The binder covers a surface formed mainly by two helices of its target, 5-carboxymethyl-2-hydroxymuconate Delta-isomerase, where nonpolar side chains lie among polar and charged ones. All structures here are predicted, and every outcome is computed from their interfaces rather than measured.

The target sequence is: MPHFIVECSDNIREEADLPGLFAKVNPTLAATGIFPLAGIRSRVHWVDTWQMADGQHDYASVHMTLKIGAGRSLESRQQAGEMLFELIKTHFAALMESRLLALSFEIEELHPTLNFKQNNVHALFK

The starting design, a 92-residue helical minibinder, is: SSSSASNARQLEQIYFLLAFLKRNGVSSEERLKVIEKAKKEGKSLAQIYALLMSLIDDKVIADMYSKSPEEIAGLAKDFKNKDDKELVRLLQ

Co-folded model of the target and the binder:
């Protein structure tokens, strides 16, 4: 049940092209063979109030988190992180050249036991 | 440096992507051009995957979504063993 979550400064709503990013990230997650398609959930939270650094320029920020089930090895998470972050950098390459932009990405584990789910979308795919 | 297991998983994902690009009409020449340039520039497997993803469209994505995990693994294996040996050699 991977969650790909984007926190993005709203001064780049159009330029960020987050639907285009999700179109690359979601198939990559599905292709691992680990995550059922119906469990993949990518979304953005637009941030309307922020300050980066000194606040003196039109800075932009994109912080991304992949939350996955606990129990995968550090090596497996490292490999997934490397693949995803290259997609991220490639997606934002033009924006990195035209703006003052910070990109960050991390992988978090969902709680190993306090993790409750019900999802009827699974029945749609098989 | 990555471990042998890490490289194997990244290669499998690249083979999977190459198989879907081929199935959907992306020529061997187009795929080879991306990989040859990336290898010449010293790019990693993760970077090569990202560059190949620039060739996808909605048709490729829909095809990828139509396959089970078992079918995906089979397509990657078939590509590695049966498809363009030049591409496979370049990635190894």
């Amino acid at each position: 049940m991977p969650h790909f979550i984007v926190e993005c400064s709203d001064n780049i709503r159009e330029e960020a092209d987050l639907p285009g990013l999700f179109a690359k990230v979601n198939p990559t997650l599905a292709a691992t063979g680990i995550f059922p398609l119906a469990g993949i959930r990518s979304r953005v939270h637009w941030v309307d109030t922020w300050q980066m650094a000194d606040g003196q320029h039109d800075y932009a920020s994109v912080h991304m988190t992949l939350k996955i089930g606990a129990g995968r090895s550090l090596e497996s998470r490292q490999q997934a992180g490397e693949m995803l972050f290259e997609l991220i950098k490639t997606h934002f390459a033009a924006l990195m050249e035209s703006r003052l932009l910070a990109l960050s990405f991390e992988i978090e584990e969902l709680h190993p036991t306090l993790n409750f789910k019900q999802n009827n979308v699974h029945a749609l795919f098989k | 440096s990555s471990s042998s297991a890490s490289n194997a998983r990244q290669l499998e994902q690249i083979y999977f992507l190459l198989a879907f690009l081929k199935r959907n009409g992306v020529s061997s020449e187009e795929r080879l051009k991306v990989i040859e340039k990336a290898k010449k520039e010293g790019k990693s497997l993760a970077q090569i995957y990202a560059l190949l993803m620039s060739l996808i469209d909605d048709k490729v994505i829909a095809d990828m979504y139509s396959k089970s995990p078992e079918e995906i693994a089979g397509l990657a294996k078939d590509f590695k063993n049966k498809d363009d040996k030049e591409l496979v050699r370049l990635l190894q």

Substitutions are always in the binder. Each design is made from the running best, initially the starting design, and compared with it.

What happens when Y49R and Y65Q are combined? Binder Y49, in helix 3, hydrogen-bonds to target T28 and lies against M83 and L87, while Y65, in helix 4, rests on target N26, P27 and L37.

Computed binding goes down sharply, and the binder cannot be placed reliably. Losing two aromatic rings probably strips away important packing, though neither substitution can be blamed alone.

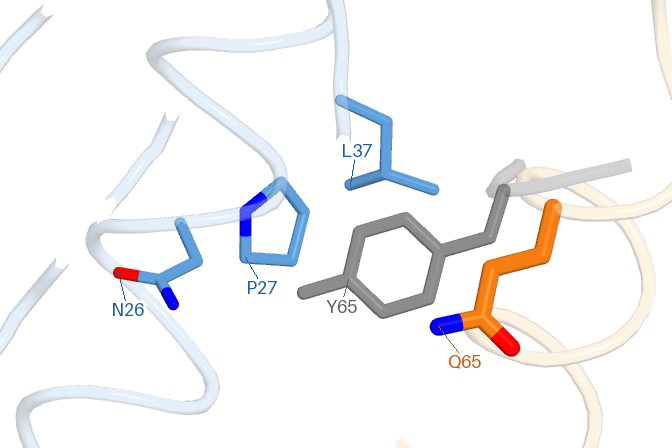
Y65Q is overlaid on the earlier pose, with the old side chain gray, the new one orange, and target N26, P27 and L37 blue. These views use one predicted model apiece and draw its polar contacts as dashes; the discussion ignores those that don't recur across predictions.

How does a design with Q13E, A46Y and A50I fare? Binder Q13 hydrogen-bonds to target Q79 and touches M83. In helix 3, A46 meets target M83 and E86, and A50 meets target E86 and L87.

The predicted effect is strongly negative, with no dependable bound arrangement. Larger side chains may not fit where the alanines sit, or the added negative charge may be unwelcome.

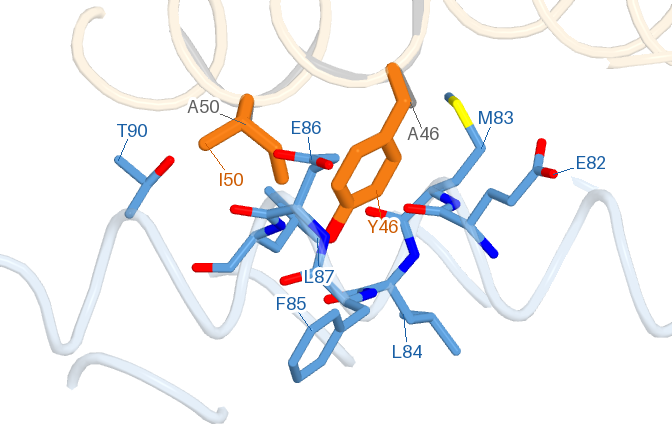
A46Y and A50I are overlaid on the earlier pose near target M83, E86 and L87.

What does Y65Q do alone, replacing the ring that lies on target N26, P27 and L37?

It is expected to hurt. The glutamine only grazes target A23, P27, L37 and F125. Although binder Q13 gains a hydrogen bond to the target's T28 backbone, binder Y49 and A50 lose target L87, and binder I61 loses target P27. The ring may therefore help seat more than its own helix.

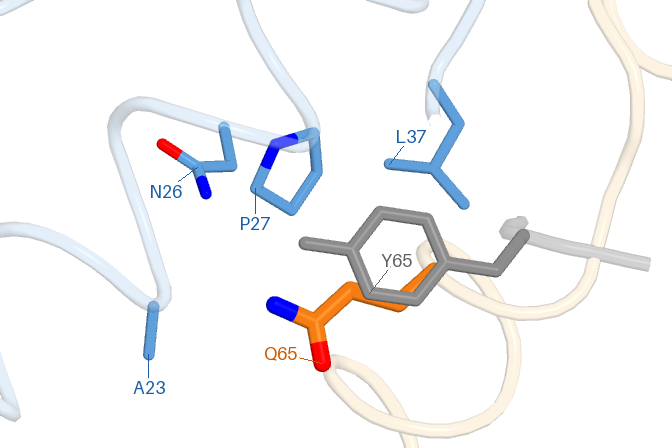
Y65Q is shown with target A23, N26, P27 and L37.

What follows from pairing Q10F with Y65A? Binder Q10, in helix 1, touches target Q79 and M83 and hydrogen-bonds to E82, while Y65 covers the patch around target P27.

This design is a much poorer predicted binder, and its position on the target is uncertain. Removing the tyrosine is a plausible cause, given the previous design, but the effect of Q10F cannot be separated.

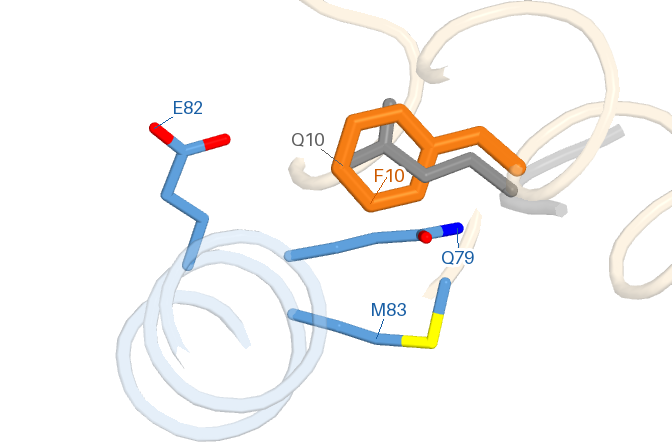
Q10F appears beside target Q79, E82 and M83.

How does helix 3 respond to A50T and M53E? Binder A50 sits against target E86 and L87, and binder M53 against target K24 and L87.

The pair is predicted to be very damaging, and no trustworthy complex emerges. Both substitutions bring polar groups toward target L87, and burying them may cost more than any attraction between the glutamate and target K24 repays.

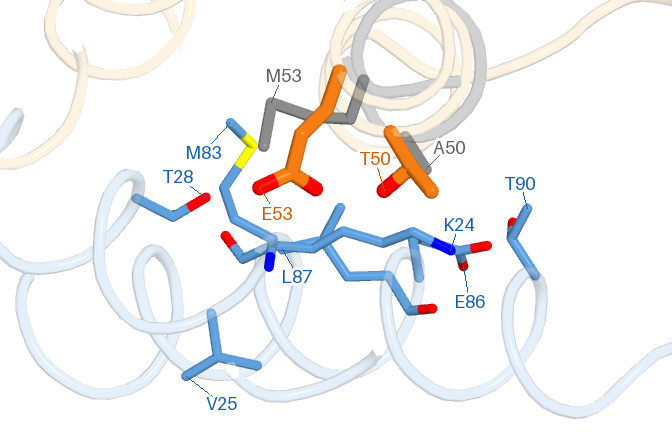
A50T and M53E are overlaid on the earlier pose near target K24, E86 and L87.

What comes of R9F, in helix 1, where the arginine leans on target Q79?

Computed binding goes up, and this design becomes the running best. The phenylalanine keeps target Q79 and also reaches A80 and M83. Elsewhere, binder Q13 picks up target T32, and binder Y65 picks up target A30. A nonpolar ring probably suits the alanine and methionine surface better than a flexible, charged side chain does.

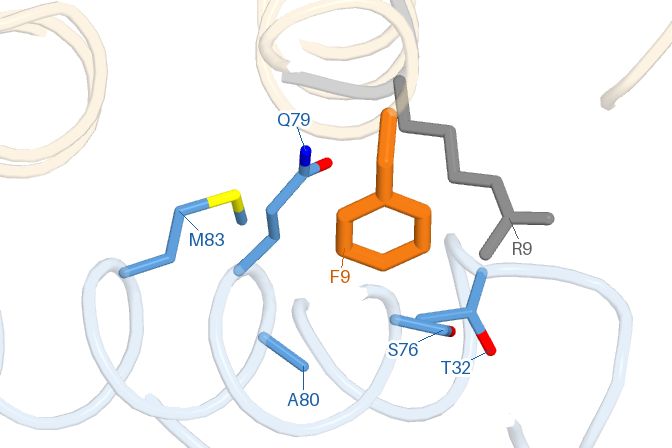
R9F is shown with target Q79, A80 and M83.

With F9 in the binder, what is the effect of Y65Q? The tyrosine now contacts target N26, P27, A30 and L37.

The predicted effect is negative and large. Glutamine retains only target P27 and L37. Again binder Y49 and A50 part from target L87, and binder I61 from target P27, suggesting that the ring in helix 1 cannot make up for the one lost in helix 4.

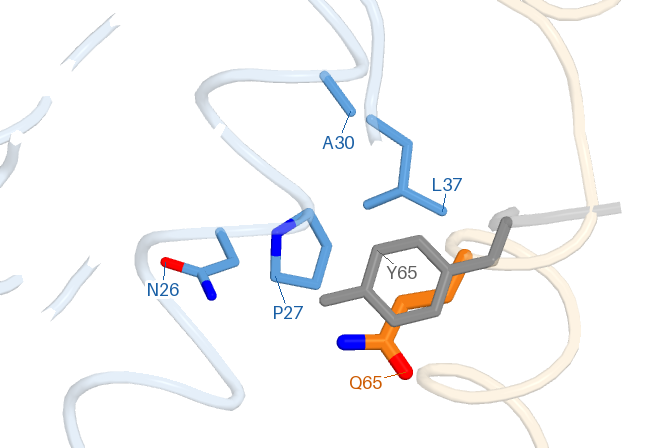
Y65Q appears among target N26, P27, A30 and L37.

What if E12R in helix 1 is joined by S54E in helix 3? Neither original residue has lasting contact with the target.

The pair is predicted to be advantageous, and both enter the running best. Binder R12 still makes no consistent contact, but E54 forms a salt bridge with target K24 and touches T90. That charge pair is the likelier explanation, although an indirect contribution from R12 remains possible.

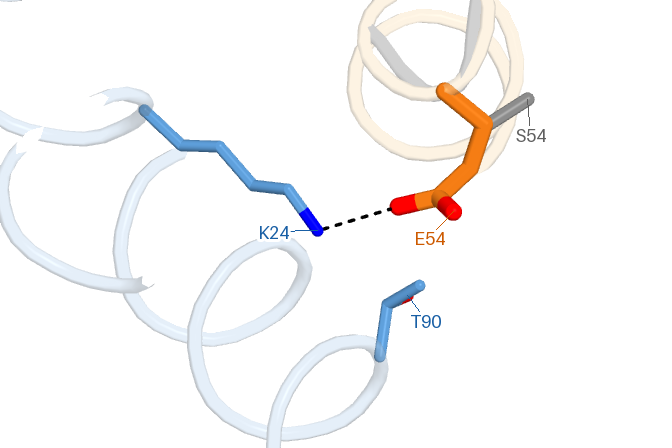
S54E is shown with target K24 and T90.

Does S2N make a difference? The serine lies in the loop at the binder's N-terminus and has no regular target partner.

Computed binding is essentially unchanged, and the running best keeps its serine. The asparagine finds no partner either, as might be expected of a mild polar exchange outside the interface.

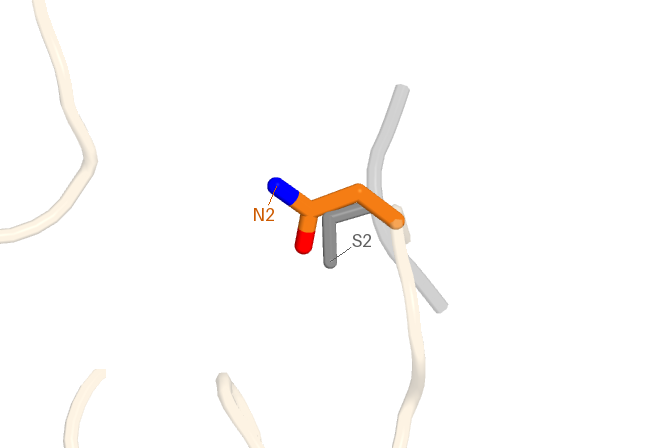
S2N is shown with no target residue close enough to draw.

How does Y65Q fare now that the binder also carries R12 and E54? The tyrosine still lies across target N26, P27, A30 and L37.

Computed binding goes down steeply. Of those partners, the glutamine holds only L37. The added salt bridge apparently cannot replace the broad coverage of an aromatic ring.

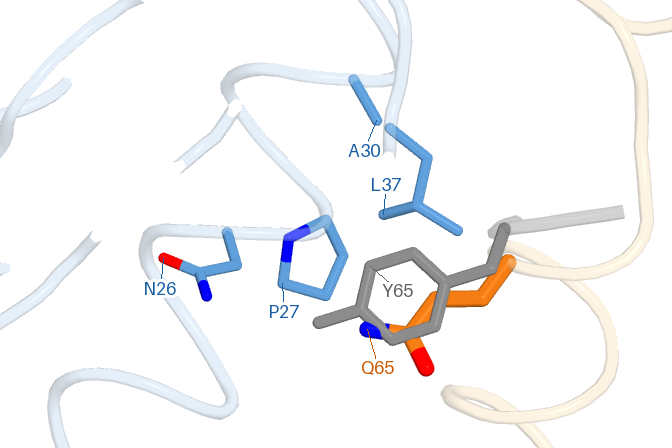
Target N26, P27, A30 and L37 are drawn around Y65Q.

What does I56A do to a binder loop position that only brushes target A23 and K24?

The result is a poorer predicted binder. Alanine makes no lasting contact, although binder Q13 gains a hydrogen bond to the backbone of target T28. Such light contacts hardly explain the result; perhaps the isoleucine also supports the loop between helices 3 and 4.

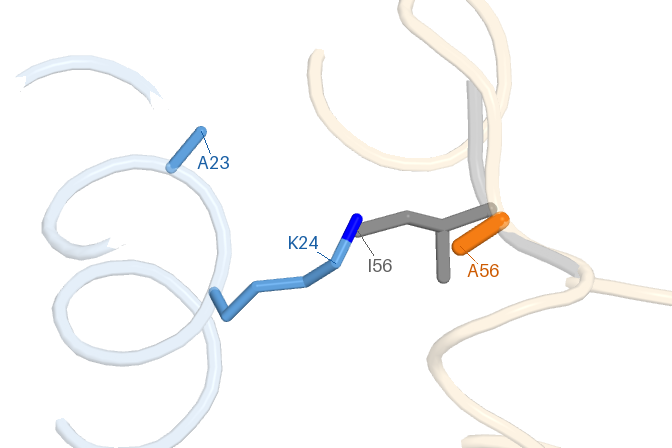
I56A appears beside target A23 and K24.

What happens when S2N, Q10F and F20V arrive together? Binder S2 and F20 make no consistent target contact. Binder Q10 lies against target Q79 and M83, hydrogen-bonding to the Q79 backbone and to E82.

The combination is expected to help, and all three pass into the running best. Binder F10 spreads over target Q79, E82 and M83, while binder N2 and V20 stay off the interface. Binder Q13 trades contact with target T32 for a hydrogen bond to the A31 backbone, and binder I56 settles on target K24. Binder F9 loses target A80, and the binder's S6 backbone loses its hydrogen bond to target Q79. The new ring's packing plausibly outweighs these losses, but no design tests Q10F alone.

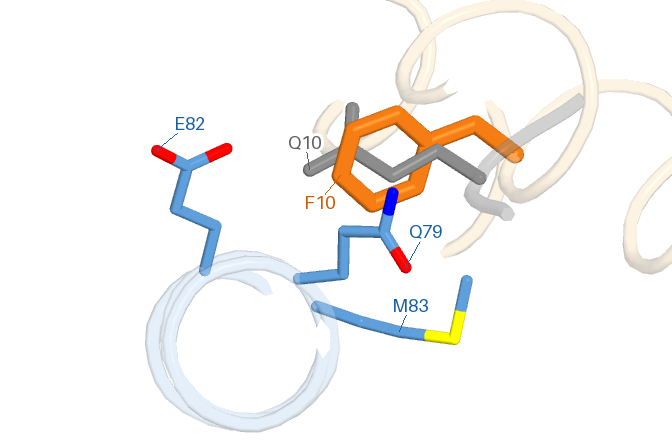
Q10F is shown against target Q79, E82 and M83.

What is the combined effect of F9S, Q47K and Y49I? Binder F9 covers target Q79 and M83, and Q47 touches target E86. Binder Y49 hydrogen-bonds to target T28 while resting on M83 and L87.

The set is predicted to be highly damaging. Binder K47 gains a salt bridge to target E86 and a hydrogen bond to T90, but S9 scarcely reaches target Q79, and I49 keeps only target M83. Binder Q13 also loses target A31 and M83. The new polar interactions seem too little to offset the loss of two rings.

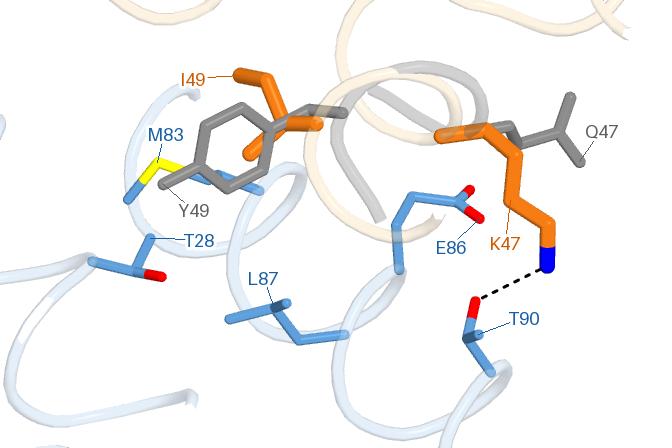
Y49I and Q47K appear with target T28, M83, E86, L87 and T90.

What about Y65A by itself, putting a methyl group where the tyrosine meets target N26, P27, A30 and L37?

The predicted effect is negative. Alanine touches only target L37, and binder Q13 loses its hydrogen bond to the target's A31 backbone. Since both alanine and glutamine fall short, this patch probably favors a large, flat side chain.

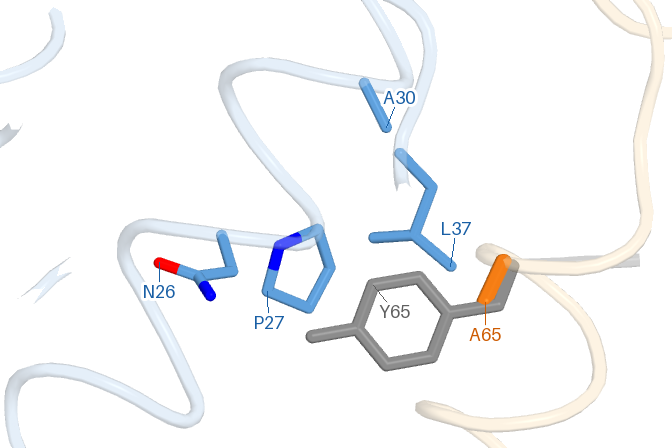
Y65A is shown with target N26, P27, A30 and L37.

How do F9D, F10W and Y65F act together? Binder F9 and F10 both contact target Q79 and M83, with F10 also on target E82. Binder Y65 occupies the patch around target P27.

Computed binding goes down by a wide margin. Binder D9 only skims target Q79, and W10 keeps target E82 and M83 but loses Q79. Binder F65 preserves all the tyrosine's partners. Suspicion thus falls on helix 1, particularly on placing an aspartate by a methionine on an acidic target helix, though the substitutions are not separated.

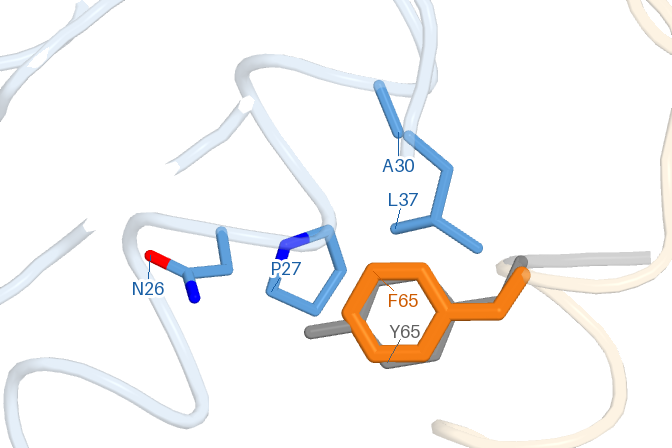
Y65F appears with target N26, P27, A30 and L37.

What results from A5E, early in helix 1, where the alanine lightly touches target E75 and Q79?

It is predicted to be tolerated, with no clear change, and is not carried forward. The glutamate lies near the like charge of target E75. Water may screen the repulsion at this edge of the interface.

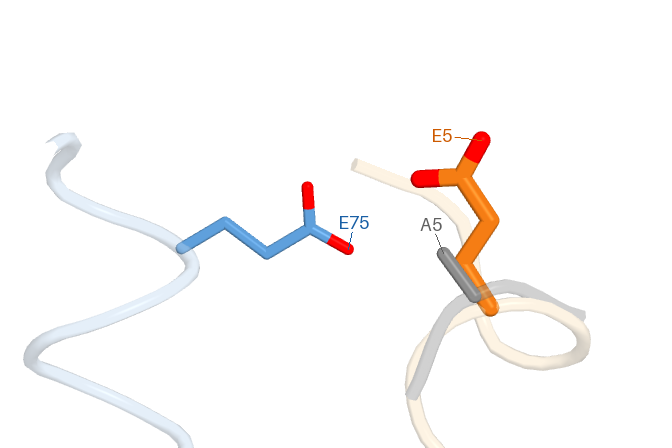
A5E is shown beside target E75.

How does a design with A5Y, I61L and I72F compare? Binder A5 grazes target E75 and Q79, I61 in helix 4 meets target P27, and I72 in helix 5 meets target A31.

These substitutions together are expected to hurt. Binder Y5 rests on target E75, L61 keeps target P27, and F72 covers target A30 and A31. However, binder I56 loses target K24, and binder Y65 loses target A30. The new phenylalanine may compete with that tyrosine for space, but any of the three could contribute.

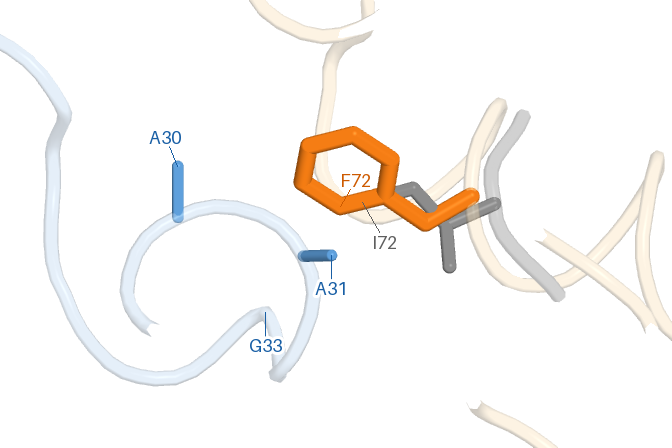
I72F is shown with target A30, A31 and G33.

The best design overall carries S2N, R9F, Q10F, E12R, F20V and S54E. It is a far better predicted binder than the starting design, and its interface is modelled with confidence.

Its sequence is: SNSSASNAFFLRQIYFLLAVLKRNGVSSEERLKVIEKAKKEGKSLAQIYALLMELIDDKVIADMYSKSPEEIAGLAKDFKNKDDKELVRLLQ

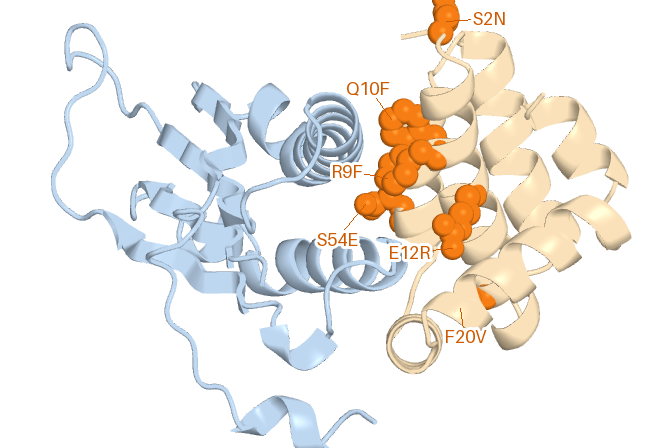
The whole final complex shows the target in pale blue and the binder in pale orange, with side chains that differ from the start as orange spheres.

The predictions favor a binder that lays aromatic rings across both target helices. At binder positions 9 and 10, phenylalanines cover target Q79 and M83, with the more direct evidence for position 9. At position 49, tyrosine links a hydrogen bond to target T28 with packing against M83 and L87. At position 65, tyrosine covers target N26, P27, A30 and L37; phenylalanine makes the same contacts but is untested alone.

Around these rings, the favored design keeps small alanines at binder positions 46 and 50, nonpolar side chains at 53, 56, 61 and 72, a hydrogen-bonding glutamine at 13, and a glutamate at 54 to pair with target K24. The predictions argue directly against glutamine or alanine at position 65 and against trimming position 56 to alanine. From combined substitutions, they also discourage small polar or acidic residues at 9, losing the ring at 49, bulk at 46 and 50, and polar groups facing target L87.